# Side-chain changes in a minibinder against a Methanomassiliicoccales transcriptional repressor

The starting design is a 92-residue minibinder that rests two helices and its N-terminal loop against the target, a transcriptional repressor from Methanomassiliicoccales, or possibly one domain of it.

Target sequence: MNGKATRWTKQLKVIVDTIYESTNPMTADEVYHHAKEKLPNISLGTVYRNLNKLLAEGLISETNNNGVSLFFRHPFPNSTFECSRCHRLTSIPLDLNVLEMSRKIGMKIEKYSLHVVGTCKECESKCT

Starting binder: GFEFVDYEELSPEEKQEDMRKMAEYILRFFEENGLEDYKEEFERLLAEKGFSTEDFIALQKGELDTKTYKEFLDAVFEIFDYLKEQRKAAQQ

Co-folded model of the target and the binder:
């Protein structure tokens, strides 16, 4: 990286935040409707243009599920919580702010995963 | 380093590349969303919105002006949404 400041347009920030705050992959229609709540004048074409730009930069991923495109943050959270007592695994929305981290370290993050270990709500209840 | 700017702030060269990448995305979207059997209907609906395959060719070359580019993308993705609903109804 050569030290240039990275600028985020208002439209891109809304789209990125929508996808990154979601616990599930989103359709473009879902992204559009969430973005329109904050930016009433945003067009569908602008949403797709920004999605395509985010895909090209490797900041989101796309999958096709039965003819429906789904967009999700990259790296997609393989973040798991493991209970140390019952060993149940759950998917959780713990993640890095990949865009902020990429900017801070000056490197494009291609993949990460988080695995956290603790005591689940059920096991904590039993111990009380 | 990456940078996200409004389309209007892009250089002419950057606008052309953005348009070429969008043309590639549209073709992939069409295929990956199972719309191959609706190609003729897509072209008809595009014509009803005032566009043609000539506009898609211009998109591939990066030659649409800013206003036309935005209107064309809106038309294309509105039609895609409509056709996906038509496909679902036909499969029932």
């Amino acid at each position: 990286m050569n030290g240039k400041a990275t600028r985020w347009t208002k439209q891109l920030k809304v789209i990125v935040d929508t996808i990154y705050e979601s616990t599930n992959p989103m359709t473009a229609d879902e992204v559009y409707h969430h973005a329109k709540e904050k930016l009433p004048n945003i067009s569908l074409g602008t949403v797709y243009r920004n999605l395509n730009k985010l895909l090209a930069e490797g900041l989101i991923s796309e999958t096709n599920n039965n003819g429906v495109s789904l967009f999700f943050r990259h790296p997609f959270p393989n973040s798991t919580f493991e209970c140390s007592r019952c060993h149940r695994l759950t998917s959780i929305p713990l993640d890095l702010n990949v865009l902020e981290m990429s900017r801070k370290i000056g490197m494009k993050i291609e993949k990460y995963s988080l695995h956290v270990v603790g005591t689940c709500k059920e096991c904590e209840s039993k111990c009380t | 380093g990456f940078e996200f700017v409004d389309y209007e702030e892009l250089s002419p060269e950057e606008k052309q590349e953005d348009m070429r990448k969008m043309a590639e995305y549209i073709l992939r979207f069409f295929e990956e969303n199972g719309l191959e059997d609706y190609k003729e209907e897509f072209e008809r609906l595009l014509a009803e919105k005032g566009f043609s395959t000539e506009d898609f060719i211009a998109l591939q070359k990066g030659e649409l002006d800013t206003k036309t580019y935005k209107e064309f993308l809106d038309a294309v993705f509105e039609i895609f949404d409509y056709l996906k609903e038509q496909r679902k109804a036909a499969q029932q």

All structures and changes in binding described here are predictions, not measurements.

Binder helices 1 and 4 meet a helical stretch of the target running from L44 to N52. Binder M22, Y25, F29 and F77 surround target Y48, while binder Y7, M22, Y69 and L73 lie against target R49, which also forms a salt bridge with binder D18. Binder D74 hydrogen-bonds to target S43 and the backbone of G45. Like charges sit close together where binder E32 approaches target E62 and binder D81 approaches target D29.

Each trial modifies the baseline, the best design so far, and is compared with it.

## Trial 1: G1V

Binder G1, at the tip of the N-terminal loop, has no stable contact with the target. G1V renders the binder less potent in the prediction and is dropped. The variant cannot be placed reliably, so contacts offer no explanation.

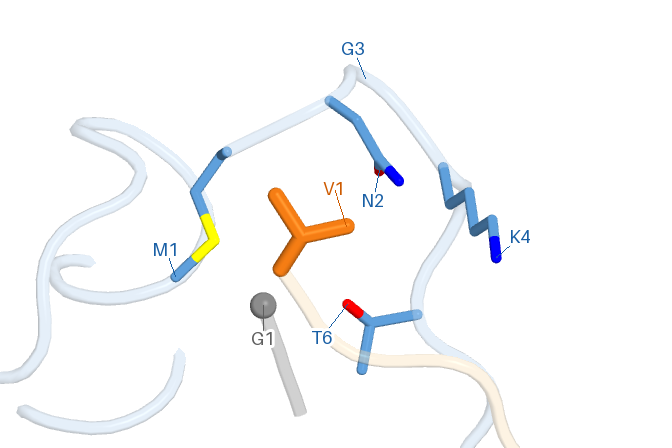
G1V overlaid on the baseline pose near target M1, N2, G3, K4 and T6, with the old side chain in gray, the new in orange and target residues in blue. Dashes in these pictures mark polar contacts in a single prediction; the text counts only contacts that most of the models share.

## Trial 2: M22G/F77Y

Binder M22 in helix 1 lies against target Y48, R49 and N52, and binder F77 in helix 4 against target L44 and Y48. Compared with the baseline, the variant's predicted binding is far worse, and it is discarded. Its pose is uncertain. Glycine removes a side chain and tends to destabilize helices, while tyrosine adds a hydroxyl at a hydrophobic contact; either could be responsible.

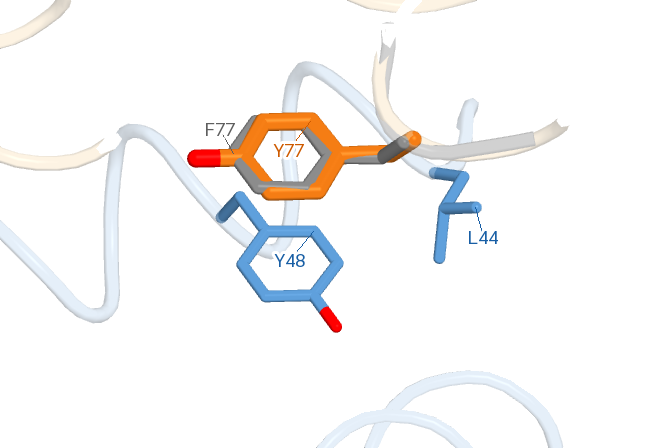
F77Y overlaid on the baseline pose beside target L44 and Y48.

## Trial 3: Y25F/F29Q

In helix 1, binder Y25 touches target Y48 and N52, and binder F29 touches target Y48. The variant shows a large gain in predicted affinity and becomes the baseline.

F25 keeps the tyrosine's contacts, while Q29 hydrogen-bonds to target E62 and S69. Binder F80 now rests against target Y48 and binder D81 hydrogen-bonds to it, although binder L73 leaves target G45. An amide plausibly suits the polar target strands better than a phenyl ring, but the credit cannot be divided between the changes.

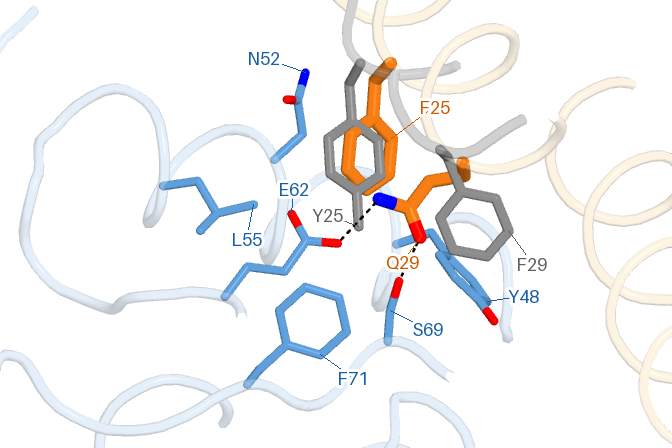
Y25F/F29Q with target Y48, N52, L55, E62, S69 and F71.

## Trial 4: F25M/D81R

Binder F25 touches target Y48 and N52. Binder D81, in helix 4, lies against and hydrogen-bonds to target Y48, near the like charge of target D29. The changes render the binder far less potent in the model and are dropped.

R81 forms a salt bridge with target D29 and touches L44, but neither new residue engages target Y48, and M25 retains only N52. Hydrogen bonds from binder E32 and N33 to target N64 and S69 also disappear. These losses apparently outweigh the improved charge pairing.

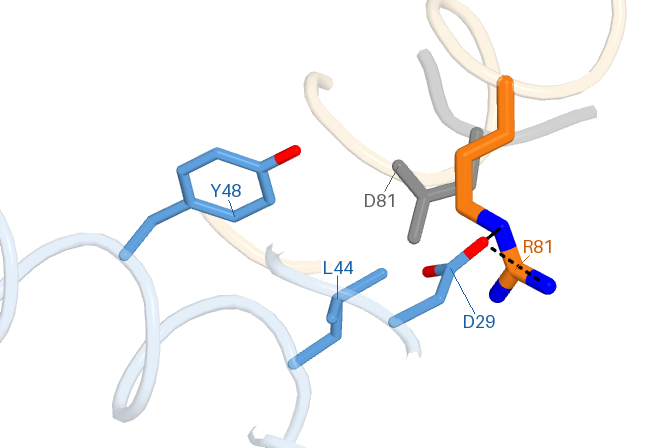
D81R with target D29, L44 and Y48.

## Trial 5: F2Y/E3Y

In the N-terminal loop, binder F2 rests on target T6, W8 and R103, and binder E3 grazes target T6 and R7. Predicted binding is judged about equivalent, and the baseline stands. Y2 moves to target E57 and Y3 brushes target K53, suggesting that this end of the loop can trade partners at little cost.

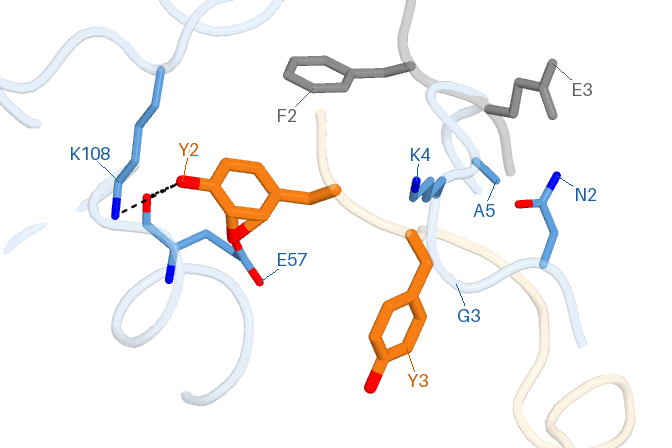
F2Y/E3Y, with the old binder overlaid on the new pose, near target N2, G3, K4, A5, E57 and K108.

## Trial 6: E32L/Y69W

Binder E32 in helix 1 sits near target E62 and makes a backbone hydrogen bond with target N64. Binder Y69 in helix 4 only grazes target R49. The variant suffers a large loss of predicted affinity and is discarded.

L32 keeps the backbone bond without the charge repulsion, and W69 lies against target R49. These seemingly favorable contacts do not explain the loss.

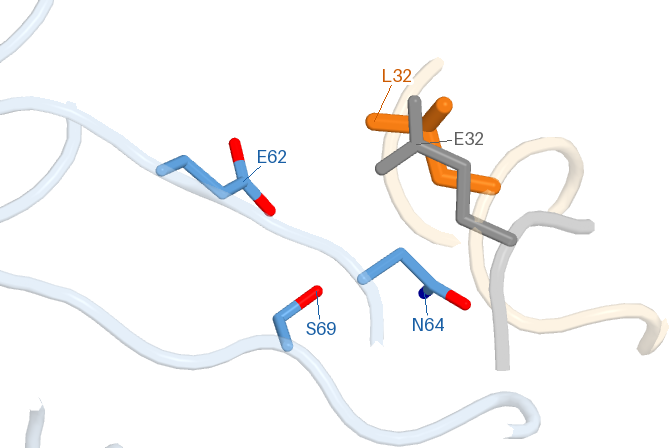
E32L with target E62, N64 and S69.

## Trial 7: Y69H/F77L

Binder Y69 has slight contact with target R49, and binder F77 covers target L44 and Y48. The pair is predicted to make the binder far less potent and is not kept. No dependable pose emerges. Leucine may cover the target less well than a flat ring, though the histidine could also contribute.

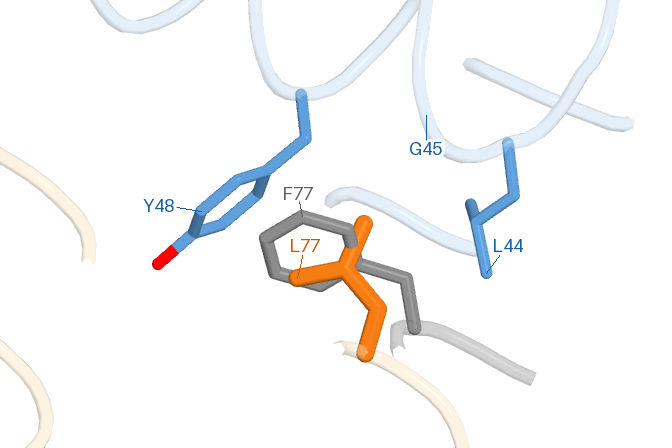
F77L with target L44, G45 and Y48.

## Trial 8: M22A/Q29Y

Binder M22 touches target R49 and N52, and binder Q29 hydrogen-bonds to target E62 and S69. Against the baseline, modelled binding is far worse, so the changes are dropped. The placement is unreliable. Alanine probably lacks methionine's reach, and tyrosine may be unable to reproduce the amide's bonds.

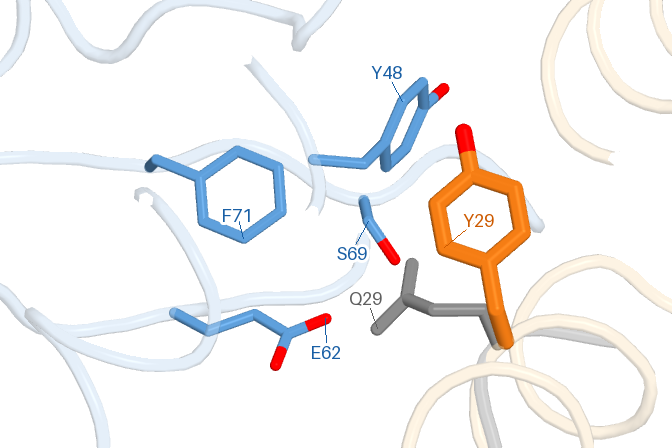
Q29Y overlaid on the baseline pose near target Y48, E62, S69 and F71.

## Trial 9: K67E/L73M

In helix 4, binder K67 has no lasting target contact, and binder L73 leans on target R49. Predicted affinity falls steeply, and the baseline is retained. E67 also stays clear of the target, while M73 touches target G45 instead of R49. Lost cover over the arginine may matter, as may the charge reversal's effect on the binder itself.

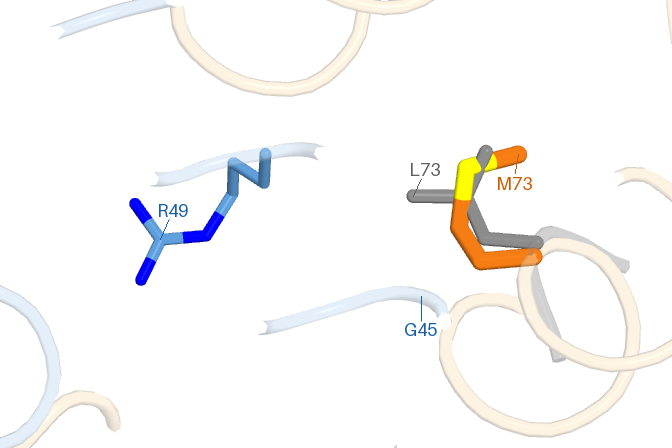
L73M with target G45 and R49.

## Trial 10: F2I/M22W

Binder F2 contacts target T6, W8 and R103, and binder M22 contacts target R49 and N52. The changes render the binder far less potent in the prediction and are discarded. The pose is again uncertain. Smaller and larger residues at position 22 have now appeared in losing variants, consistent with a space suited to methionine, although each came with another change.

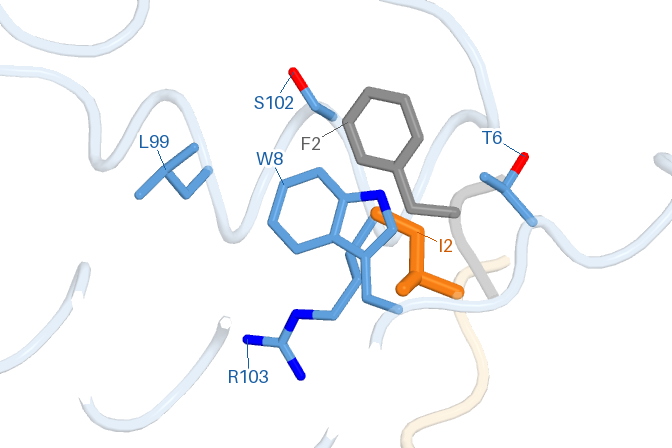
F2I with target T6, W8, L99, S102 and R103.

## Trial 11: K21I/F80Y

Binder K21 in helix 1 brushes target N52, and binder F80 in helix 4 rests against target Y48. The variant's computed binding is judged far worse, and it is dropped. Both new residues keep those contacts, binder E9 gains a backbone hydrogen bond with target R7, and binder L73 regains target G45. The contacts leave the loss unexplained.

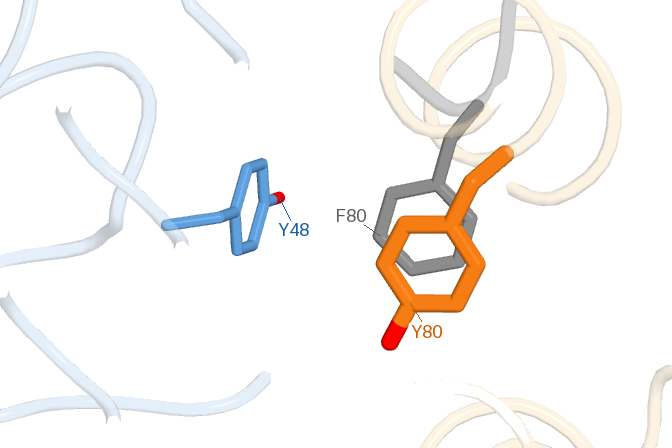
F80Y beside target Y48.

## Trial 12: N33G

Binder N33 in helix 1 hydrogen-bonds to the side chain and backbone of target S69. The variant loses predicted affinity and is not kept.

G33 only skims target N64 and G67. Binder F80 leaves target Y48, while binder R87 gains a hydrogen bond to the backbone of target N66. This single change shows that the model favors asparagine over glycine here, probably for its grip on target S69.

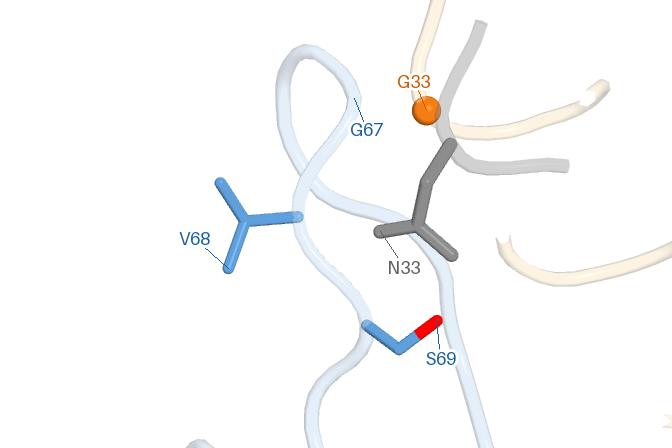
N33G with target G67, V68 and S69.

## Trial 13: F25Y/F77Y

Binder F25 and F77 flank target Y48, also touching target N52 and L44, respectively. Adding a hydroxyl to each makes the binder less potent in the model, and the baseline stands.

Y25 trades target Y48 for L55, and Y77 loses target L44. Binder G1, V5 and D6 gain polar contacts with target T6 and K10, but hydrogen bonds from binder Q29, E32 and N33 to target E62, N64 and the S69 backbone vanish. The hydroxyls may unsettle the fit around target Y48.

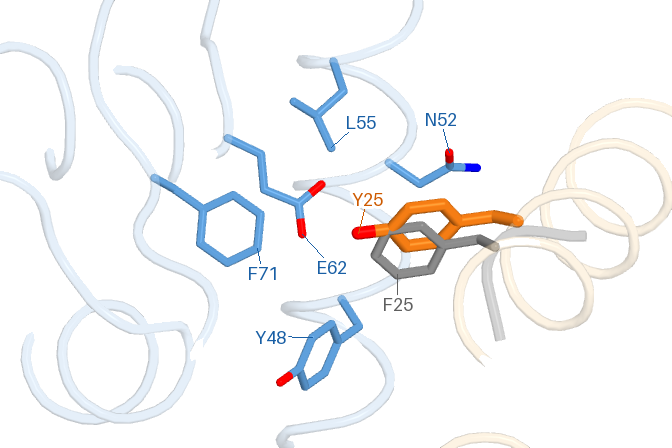
F25Y with target Y48, N52, L55, E62 and F71.

## Trial 14: V5D/E32T

Binder V5, in the N-terminal loop, grazes target R7 and T9. Binder E32 bonds through its backbone to target N64, near the like charge of target E62. Predicted binding is judged better, and the variant becomes the baseline.

The pose shifts. D5 forms a salt bridge with target R49, hydrogen-bonds to N50 and touches Q11. T32 keeps the backbone bond and sheds the charge. Both look electrostatically favorable, but neither is isolated, and removing this charge was not sufficient in E32L/Y69W.

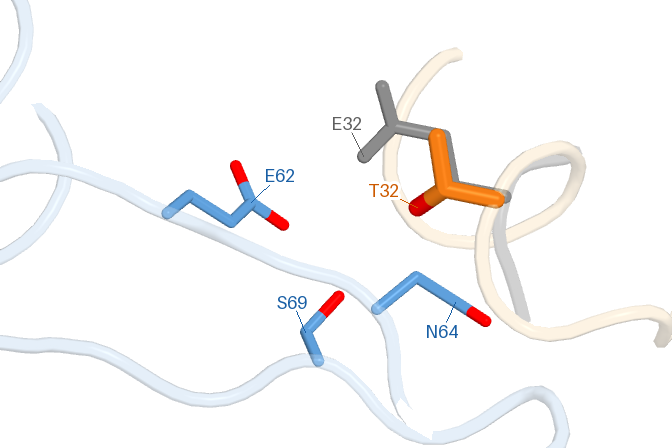
E32T with target E62, N64 and S69.

## Trial 15: F25Y/F77Y

The tyrosine pair is now tested on the new baseline, replacing binder F25, against target Y48 and N52, and binder F77, against target L44 and Y48. Predicted affinity drops sharply, and the pair is discarded. No trustworthy pose is found. Losses on both backgrounds suggest that at least one of these positions disfavors a hydroxyl.

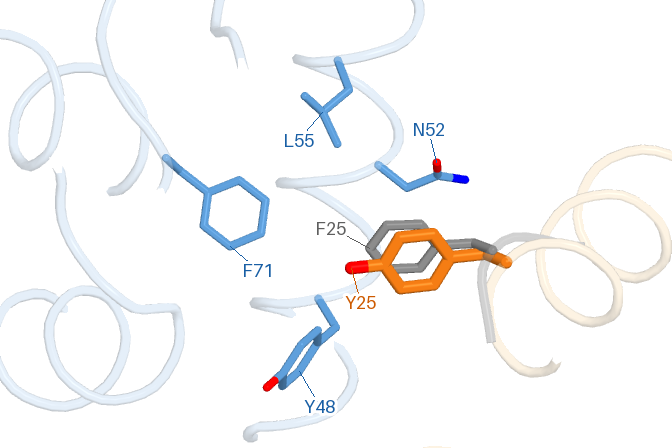
F25Y overlaid on the baseline pose near target Y48, N52, L55 and F71.

## Trial 16: F80M

In this baseline, binder F80 makes only marginal contact with target Y48. F80M renders the binder more potent in the prediction and is kept. M80 has no persistent target contact, so the interface does not explain the gain. A flexible side chain may fit better within the binder.

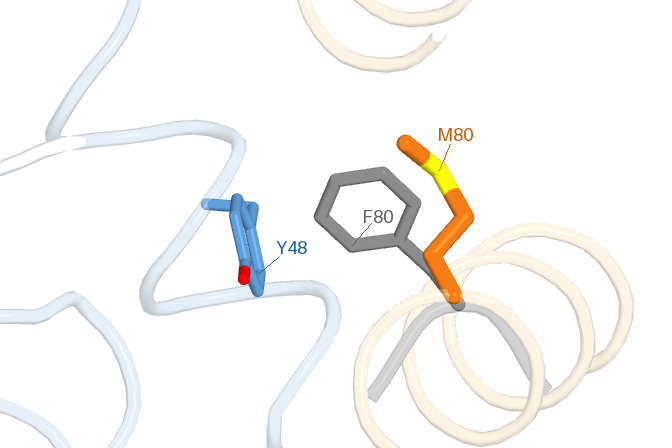
F80M near target Y48.

## The final design and what the target favors

The best design overall carries V5D/Y25F/F29Q/E32T/F80M. Its predicted binding is far better than that of the start, and its interface is modelled with confidence.

Final binder: GFEFDDYEELSPEEKQEDMRKMAEFILRQFETNGLEDYKEEFERLLAEKGFSTEDFIALQKGELDTKTYKEFLDAVFEIMDYLKEQRKAAQQ

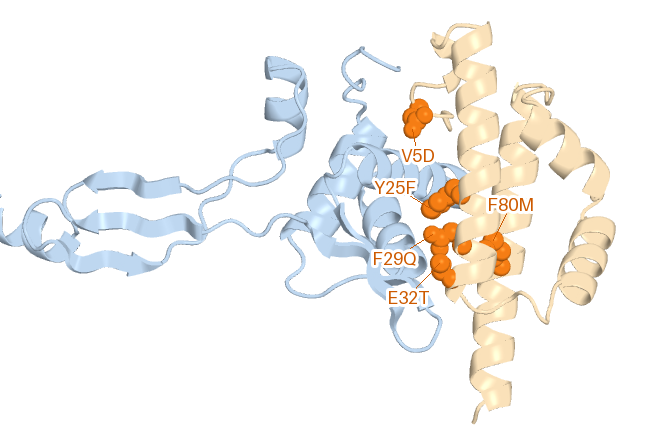
The final complex, with the target in pale blue, the binder in pale orange and side chains that differ from the start as orange spheres.

The predictions favor a hydrophobic center, with binder F25 and F77 against target Y48 and binder M22 against target R49 and N52. Acidic side chains suit the target's basic patch: binder D5 and D18 pair with target R49, binder D6 with R7, R49 and K53, and binder E9 with R7.

Around this center, the favored design uses hydrogen-bonding side chains. Binder Q29 and N33 hold target S69, binder D74 holds target S43 and the G45 backbone, and binder D81 and K84 bond to target Y48. Binder T32 keeps a backbone bond with target N64 without placing a negative charge near target E62. At binder position 80, methionine is preferred to phenylalanine despite having no steady target contact.

The predictions argue against glycine at binder position 33 and valine at position 1. Less certainly, because the changes came in pairs, they disfavor resizing binder M22, replacing F25 or F77, even with tyrosine, and giving up the bond between binder D81 and target Y48 for a salt bridge with target D29.